# An antibody Fv against a DUF718 domain-containing protein

An arginine on a helix of the target, a DUF718 domain-containing protein from Pseudomonadota, sits where the antibody's first and third heavy-chain loops meet. Around it lie nonpolar helical side chains, a few strand residues and a loop bearing glutamates.

Target sequence: MEFCNAVRAKVKEGCEEEYLEINKGFENLPGQKMSRLFKTGDRTYCYIGIWESEEAIAAQRDAMIANLDKMRHVLEELSPELGVTDPVSGTVVLDYDG

Starting design: VH: QVQLQESGPGLVKPSETLSLTCTVSGFINFWYYYHWVRQAPGKGLEWLGVIKLLLGNDYNTPFTSRLTISVDTSKNQFSLKLSSVTAADTAVYYCARENFDQEFHWGQGTLVTVSS VL: EIVLTQSPDFQSVTPKEKVTITCRASQSVGSYLHWYQQKPDQSPKLLIKHASTLASGIPSRFSGSGSGTDFTLTINSLEAEDAATYYCQQYNSYPYTFGQGTKLEIK

Folding the sequences together gives this model.
Amino acid sequence: MEFCNAVRAKVKEGCEEEYLEINKGFENLPGQKMSRLFKTGDRTYCYIGIWESEEAIAAQRDAMIANLDKMRHVLEELSPELGVTDPVSGTVVLDYDG
Amino acid sequence: QVQLQESGPGLVKPSETLSLTCTVSGFINFWYYYHWVRQAPGKGLEWLGVIKLLLGNDYNTPFTSRLTISVDTSKNQFSLKLSSVTAADTAVYYCARENFDQEFHWGQGTLVTVSS
Amino acid sequence: EIVLTQSPDFQSVTPKEKVTITCRASQSVGSYLHWYQQKPDQSPKLLIKHASTLASGIPSRFSGSGSGTDFTLTINSLEAEDAATYYCQQYNSYPYTFGQGTKLEIK
Repeated sequence: MEFCNAVRAKVKEGCEEEYLEINKGFENLPGQKMSRLFKTGDRTYCYIGIWESEEAIAAQRDAMIANLDKMRHVLEELSPELGVTDPVSGTVVLDYDG
Repeated sequence: QVQLQESGPGLVKPSETLSLTCTVSGFINFWYYYHWVRQAPGKGLEWLGVIKLLLGNDYNTPFTSRLTISVDTSKNQFSLKLSSVTAADTAVYYCARENFDQEFHWGQGTLVTVSS
Repeated sequence: EIVLTQSPDFQSVTPKEKVTITCRASQSVGSYLHWYQQKPDQSPKLLIKHASTLASGIPSRFSGSGSGTDFTLTINSLEAEDAATYYCQQYNSYPYTFGQGTKLEIK
């Protein structure tokens, strides 16, 4: 079963160019089938990824944190509970390409 | 706002198994890692181990033969079993959830006393 | 295993003074180090995350610095409520480890 995640973030004022430059350096991780980063509002962005399975994304959590570590300095804290990112994920239940 | 609450017996006899459960107010999933940490009276903090859903466990070296951490996702609980306890295992036991920023959200802690 | 050694173990200090607590790692932990405050009968409270980032809701008199093996927690103007035990923690690699603690008391 394919698995999808979305990660929302807010970039610090004046830091959007650096944020995008850092993200251009990232590659898909093992088991990731596709990803997109899109802008959602004033300094707000959302990353979306499609993965082969839940196990595939779970195996890459540390790698995703390592990528986040490269850009923490340009991100605003969203809340004490969330930190700098707001993730959501789930099993793909409908695949319109399929 | 996630909340974690430890539960289990406060008194355990030497040589028996210490068993604790942590109830999480949110869902248990792979996005978070779930830890046990303890603190003997008047002493520092000691990391015991972690359960990583779908990926398995890591335990602190002294505990690899005695410690089991398990999870029941249907109950939003994870648990600690420490076998063959002695007085040296008397401590406050904390459960904790590690978020994506690698920050711990701690439970209140529960004192377990190992005594005859 | 990465051993964290704090200094001093104990310090009795006067309010409004500057307090410096150090944490030395036996090998590099990069910036993967947190500082906690713990008061009696309470869970540890995060003060500084990722070596130098002030945690949400923590007064600005607290600051952290360092990377690699040498880290410092600073309290720039000690308040009476800052009497507590302070721990550093590394999360660079398993097993996660804590410093032995630094107890601060107010004169």

Every statement about binding here comes from a prediction, and structures and outcomes alike are computed rather than measured. Numbering is sequential along each chain, with no antibody scheme applied. Each mutant is made from and compared with the working design, the best so far.

## The target's loop and nonpolar patch

The first mutant is heavy-chain E103Q, at a CDR-H3 glutamate that only grazes target P80. The substitution is expected to help, and it enters the working design. The glutamine hydrogen-bonds to the P80 backbone, while a backbone hydrogen bond between heavy-chain E98 and the central arginine, target R61, disappears. An amide probably suits this spot because it can donate a hydrogen bond and brings no negative charge to an acidic loop.

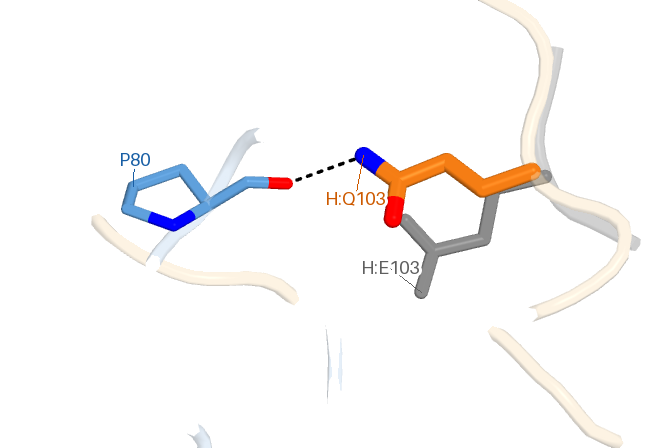
Heavy-chain E103Q beside target P80, with the old side chain gray, the new one orange and the target's residues blue. Only one of the repeated predictions is pictured each time, with dashes for its possible hydrogen bonds; the description keeps to bonds found in a majority of the models.

Heavy-chain F30R replaces a CDR-H1 ring that rests against target F3, E54, I57, A58 and S89. This is expected to hurt badly. The mutant cannot be placed reliably on the target, so its contacts are unknown. A flexible, charged side chain is likely a poor replacement for a ring on this largely nonpolar patch.

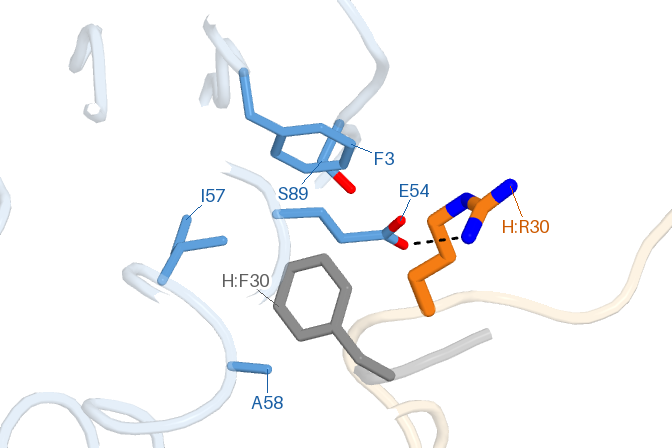
Heavy-chain F30R with target F3, E54, I57, A58 and S89.

## CDR-H3 and the light chain around target R72

In CDR-H3, heavy-chain D101E lengthens an aspartate that forms a salt bridge with target R72, touches G83 and lies near the like-charged E77. The extra methylene is expected to hurt. Glutamate keeps the salt bridge and adds a hydrogen bond to the target V84 backbone, but light-chain H50 loses its hydrogen bond to R72. Packing also lapses between light-chain Y32 and target D69, and between heavy-chain L55 and target A59. The longer acid seems to fit at its neighbours' expense.

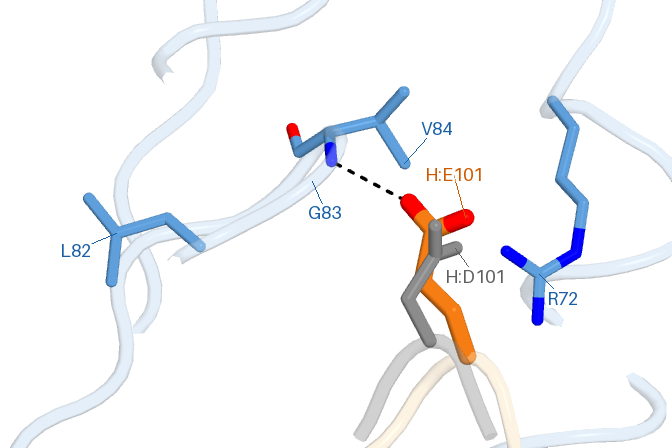
Heavy-chain D101E with target R72, L82, G83 and V84.

Heavy-chain N99W alters a CDR-H3 asparagine that makes a backbone hydrogen bond with target R61 and also bonds to the backbone of target E81. Tryptophan here is expected to hurt severely. No dependable model of the complex emerges. The indole may be too bulky for a space where a small polar side chain meets the target's main chain.

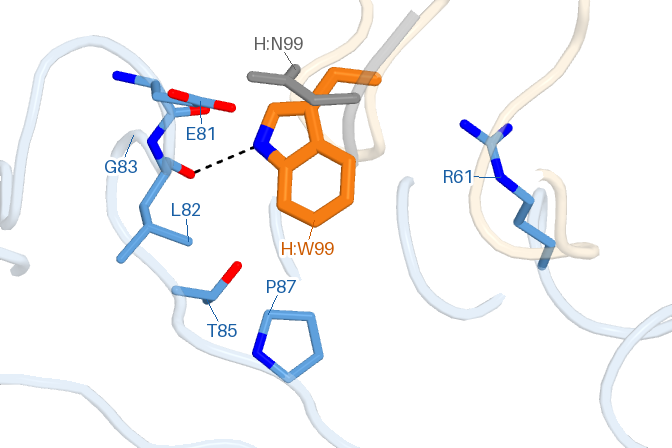
Heavy-chain N99W among target R61, E81, L82, G83, T85 and P87.

Light-chain H50A trims a CDR-L2 histidine that lies against target R72 and hydrogen-bonds to it. Removing the ring is expected to hurt. Alanine makes no lasting contact, and heavy-chain Q103 loses its bond to target P80, although heavy-chain F100 gains a backbone hydrogen bond to R72. The histidine plausibly helps hold the arginine in place beside CDR-H3.

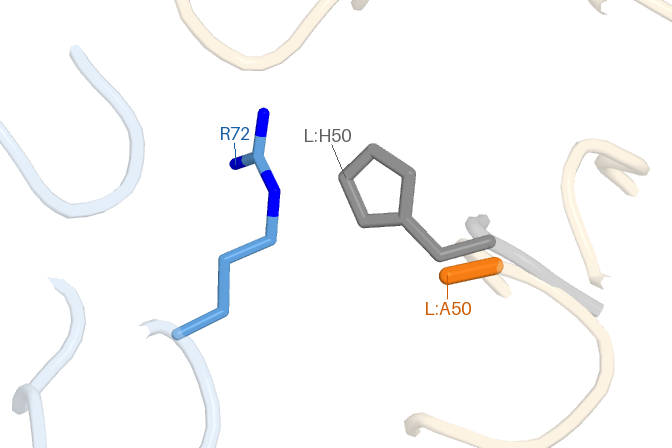
Light-chain H50A beside target R72.

Light-chain Y32R changes the CDR-L1 tyrosine that touches and hydrogen-bonds to target D69. It is expected to make little difference, so the working design keeps tyrosine. Arginine forms a salt bridge with D69, apparently an even trade for the ring's packing and hydrogen bond.

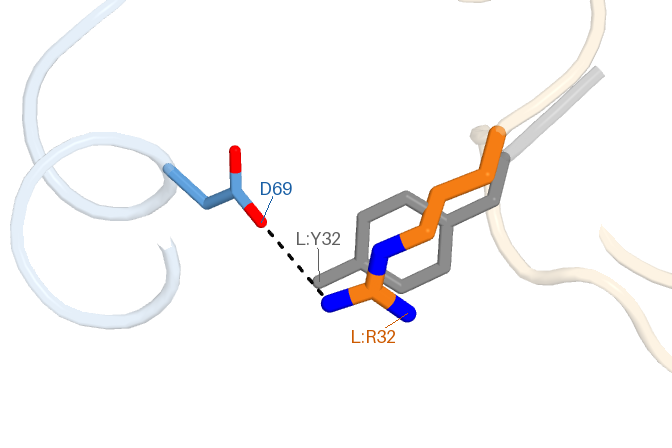
Light-chain Y32R beside target D69.

## Heavy-chain loops along the helical face

Heavy-chain Y33T shrinks a CDR-H1 tyrosine that leans on target R61. The smaller residue is expected to help, and it joins E103Q in the working design. Threonine hardly reaches R61, which now makes a backbone hydrogen bond with heavy-chain F30 in place of the one with heavy-chain N99. Heavy-chain F30 and L55 also lose touch with target S89 and A59, respectively. Removing the ring may let the arginine settle more comfortably against CDR-H1, though the contacts alone do not establish this.

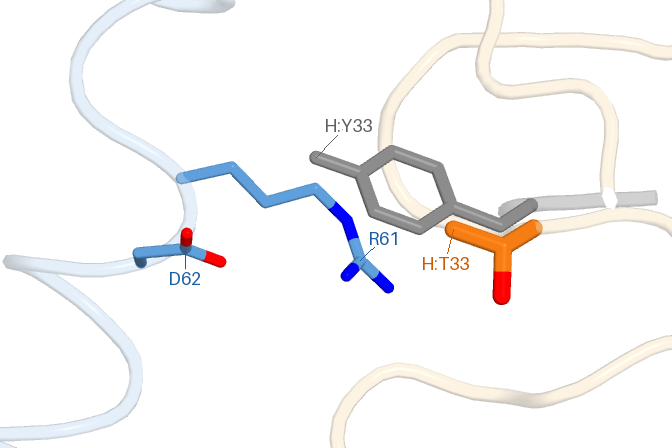
Heavy-chain Y33T with target R61 and D62.

The CDR-H3 phenylalanine replaced in heavy-chain F100L spans target R61, M64, I65 and L68. Leucine is expected to hurt. It still touches R61 and I65 and gains a backbone hydrogen bond to target R72, but it misses M64 and L68, and light-chain H50 loses its hydrogen bond to R72. Despite added packing by heavy-chain F30, T33 and L55, the smaller side chain probably leaves too much of this nonpolar surface uncovered.

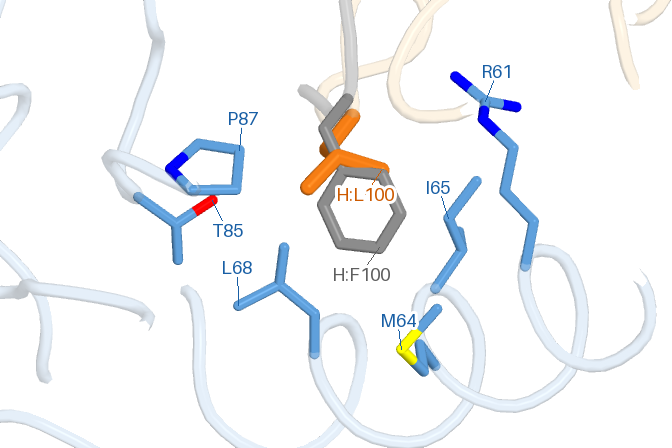
Heavy-chain F100L with target R61, M64, I65, L68, T85 and P87.

Heavy-chain D58E extends a CDR-H2 aspartate that has no consistent contact with the target. This substitution is expected to be neutral and is not kept. Glutamate makes no lasting contact either, which likely explains the indifference.

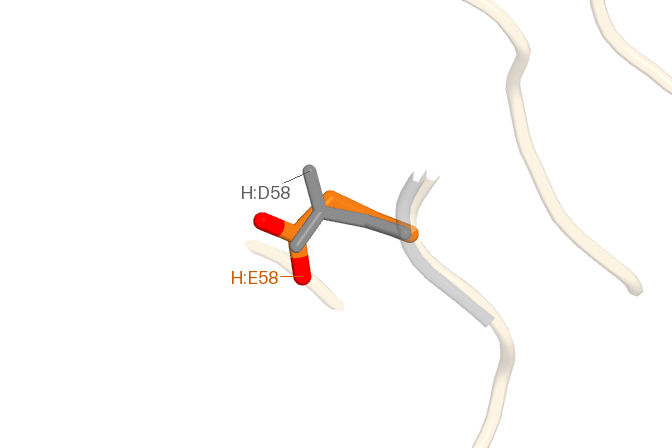
Heavy-chain D58E, with no target residue near enough to be drawn.

## The target's strands and their surroundings

Heavy-chain W31Q replaces a CDR-H1 tryptophan lying across target I57, M64, P87 and S89, with a hydrogen bond to S89 and a backbone hydrogen bond to R61. The exchange is expected to hurt. Glutamine preserves both bonds, touches P87 and bonds to its backbone, but gives up the packing against I57, M64 and S89. Among other shifts, heavy-chain F100 loses target L68. The amide seems to reproduce the indole's polar role without its broad nonpolar surface.

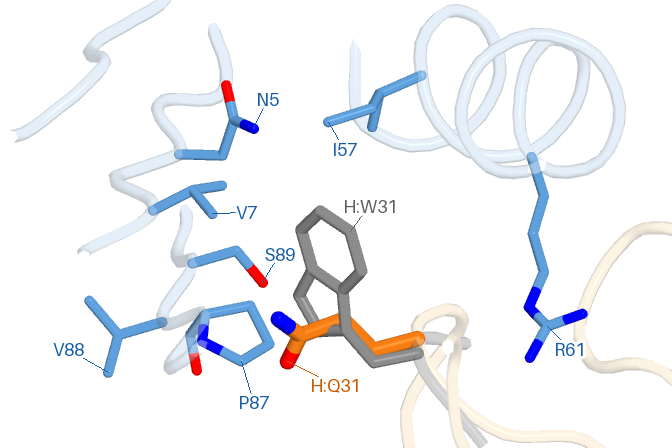
Heavy-chain W31Q with target N5, V7, I57, R61, P87, V88 and S89.

Heavy-chain D101L puts a nonpolar side chain in place of the aspartate that pairs with target R72 and touches G83. It is expected to hurt greatly, and the prediction settles on no trustworthy arrangement. Leucine has a similar branched shape but cannot form the salt bridge. Set beside the milder cost of glutamate, this suggests that charge matters most here and length second.

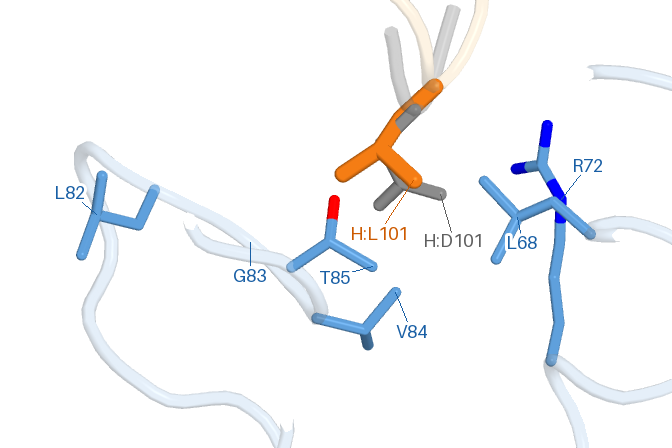
Heavy-chain D101L with target L68, R72, L82, G83, V84 and T85.

Heavy-chain W31K returns to the tryptophan that links target I57 and M64 on the helical face with P87 and S89 on the strand. Lysine is expected to hurt a great deal. The modelled complex is too uncertain for contacts to be read. A likely reason is that lysine removes the flat ring and, unlike glutamine, brings a charge into mostly nonpolar surroundings.

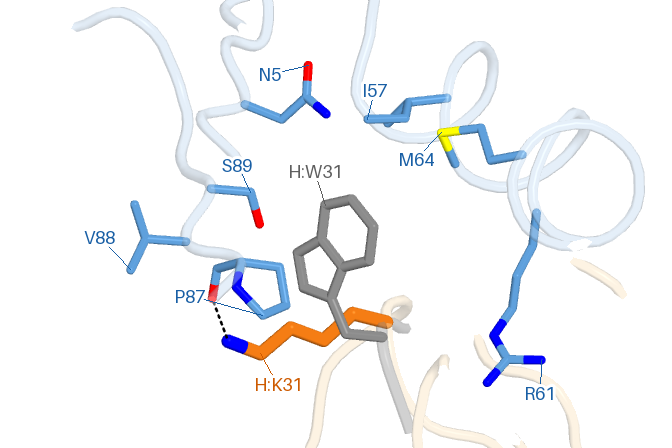
Heavy-chain W31K with target N5, I57, R61, M64, P87, V88 and S89.

## CDR-H2 and CDR-H1 near target I57 and A58

Heavy-chain L55G removes a CDR-H2 side chain that touches target A58 and R61. The mutant is expected to fare about as well as the working design, which retains leucine. Glycine has no persistent contact, and heavy-chain F30 exchanges its contact with target E54 for one with S89. The leucine's packing appears to contribute little.

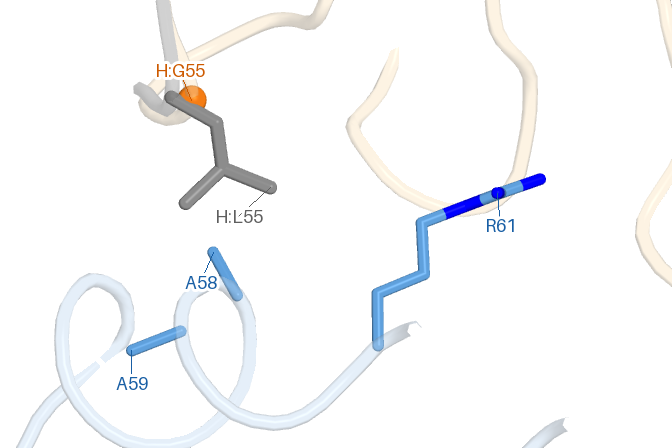
Heavy-chain L55G with target A58, A59 and R61.

With heavy-chain F30K, the residue replaced is the phenylalanine that covers target F3, E54, I57 and A58 and now has a backbone hydrogen bond to R61. This is expected to hurt sharply. As with arginine, no reliable placement is found. Both results suggest that the patch favors a nonpolar ring over a positive charge, even with target E54 close by.

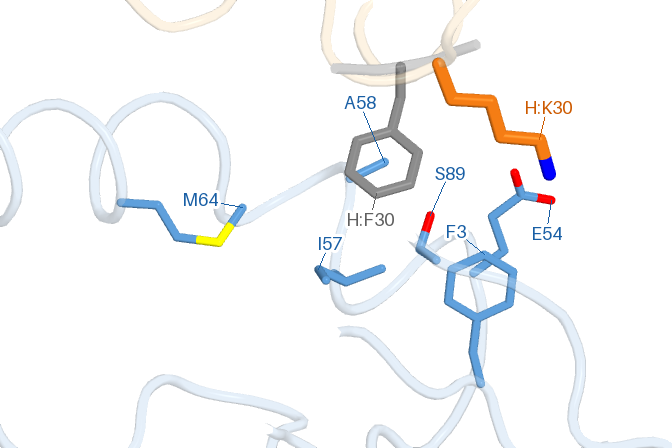
Heavy-chain F30K, laid onto the earlier design's pose, with target F3, E54, I57, A58, M64 and S89.

Heavy-chain W31F puts a smaller aromatic where tryptophan contacts target I57, M64 and P87 and hydrogen-bonds to S89. The substitution is expected to hurt heavily. Phenylalanine keeps the backbone bond to target R61 and lies along P87, V88 and S89, but loses I57, M64 and the S89 hydrogen bond. Glutamine keeps that bond and costs less, so hydrogen bonding to the strand may matter more than aromatic character alone.

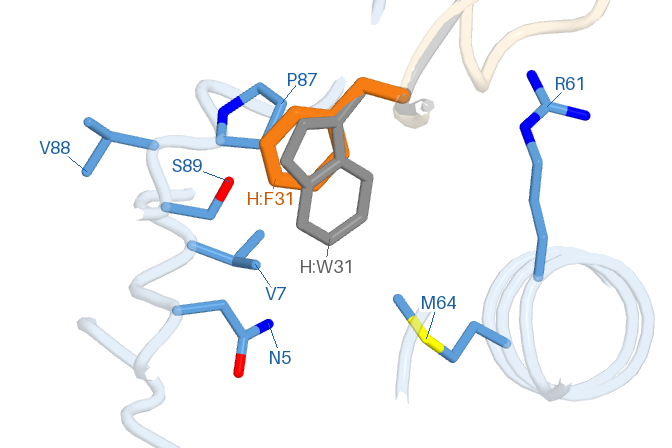
Heavy-chain W31F with target N5, V7, R61, M64, P87, V88 and S89.

## The edges of the site at target P80 and E54

Heavy-chain Q103I replaces the CDR-H3 glutamine, which in the current working design only brushes target P80 and G83. Isoleucine is expected to hurt. It makes no sustained contact with the target. Its branched, nonpolar side chain cannot hydrogen-bond to the loop's backbone, as glutamine does in some of the models, and that may account for the loss.

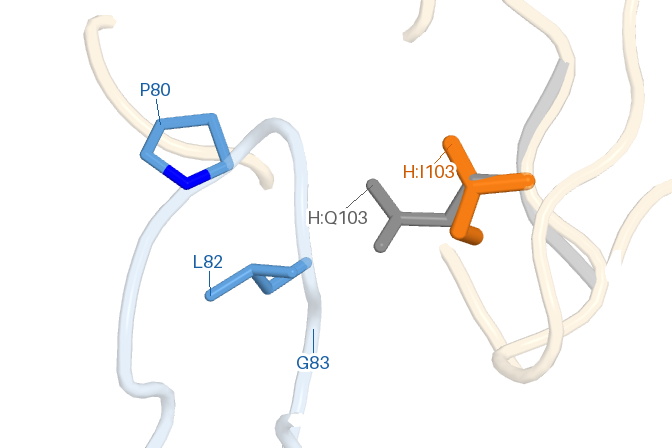
Heavy-chain Q103I with target P80, L82 and G83.

In CDR-H2, heavy-chain L54H changes a leucine that sits against target E54 and A58. It is expected neither to help nor to hurt, and leucine stays. Histidine keeps those contacts, reaches target E55 and hydrogen-bonds to target E54, which heavy-chain F30 no longer touches. The new bond may be worth little at an edge where water competes for it.

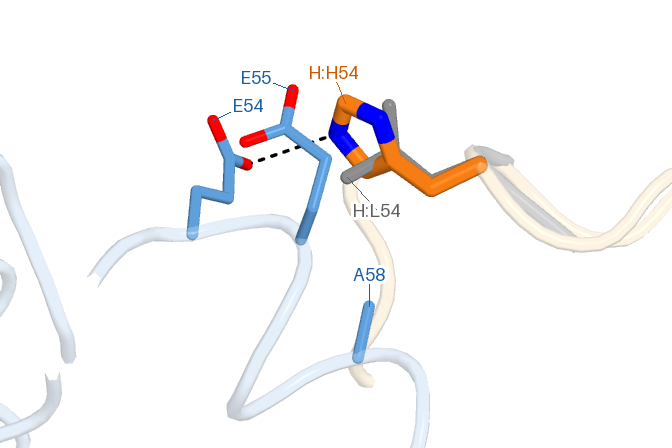
Heavy-chain L54H with target E54, E55 and A58.

Heavy-chain Q103Y puts a tyrosine where glutamine lightly meets target P80 and G83. This one is expected to help and is taken into the working design. Tyrosine hydrogen-bonds to the backbones of P80 and G83 and rests against G83. Heavy-chain D101 also gains a hydrogen bond to the target V84 backbone and no longer lies close to target E77. A rigid ring with a polar tip probably supplies both packing and hydrogen bonding without glutamate's charge.

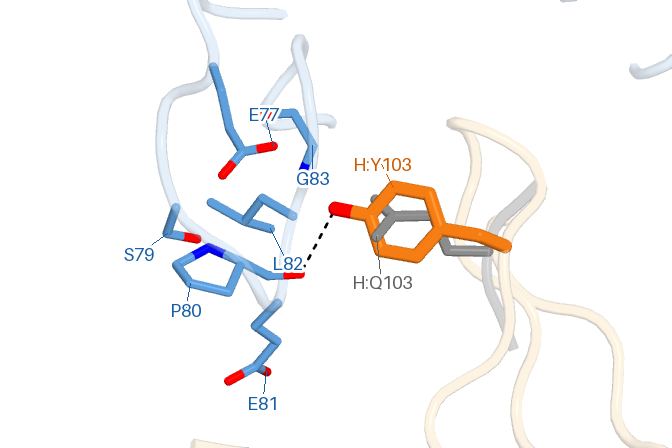
Heavy-chain Q103Y with target E77, S79, P80, E81, L82 and G83.

## The whole interface

The best design overall carries heavy-chain Y33T/E103Y, with the light chain unchanged and position 103 reached by way of glutamine. Together the substitutions are expected to help greatly relative to the start, and the interface is predicted with confidence.

Final design: VH: QVQLQESGPGLVKPSETLSLTCTVSGFINFWYTYHWVRQAPGKGLEWLGVIKLLLGNDYNTPFTSRLTISVDTSKNQFSLKLSSVTAADTAVYYCARENFDQYFHWGQGTLVTVSS VL: EIVLTQSPDFQSVTPKEKVTITCRASQSVGSYLHWYQQKPDQSPKLLIKHASTLASGIPSRFSGSGSGTDFTLTINSLEAEDAATYYCQQYNSYPYTFGQGTKLEIK

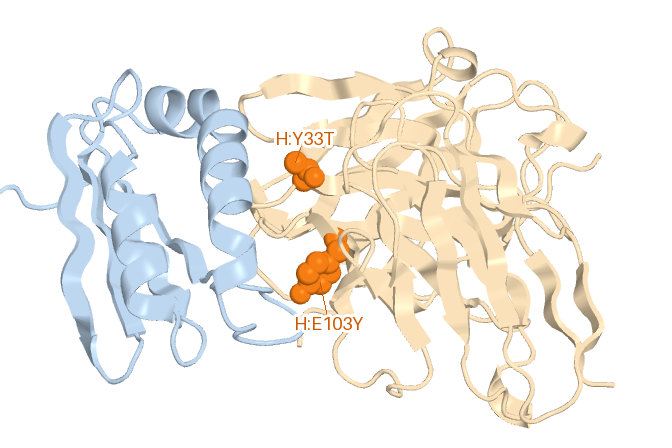
The whole final complex, with the target pale blue, the binder pale orange and the side chains that differ from the start as orange spheres.

The predictions favor large aromatic side chains over the target's nonpolar surface. Heavy-chain F30 covers target F3, I57 and A58, and heavy-chain F100 reaches target M64, I65 and L68. Heavy-chain position 31 favors tryptophan, which both spans helix and strand and hydrogen-bonds to target S89. Beside target R61, the smaller threonine is preferred to tyrosine at heavy-chain position 33.

On the polar side, the predictions favor a short acid at heavy-chain position 101 and histidine at light-chain position 50, both against target R72. The backbone of the target's loop is best met by the small amide of heavy-chain N99 and an uncharged hydrogen-bond donor at heavy-chain position 103, where tyrosine leads those tried. Heavy-chain positions 54, 55 and 58 and light-chain position 32 each tolerate the one substitution tested, without predicted gain.

The changes to avoid, by these predictions, are positive charge at heavy-chain position 30 or 31, smaller side chains at heavy-chain 31 or 100 or light-chain 50, great bulk at heavy-chain 99, a longer or nonpolar residue at heavy-chain 101, and a purely aliphatic one at heavy-chain 103.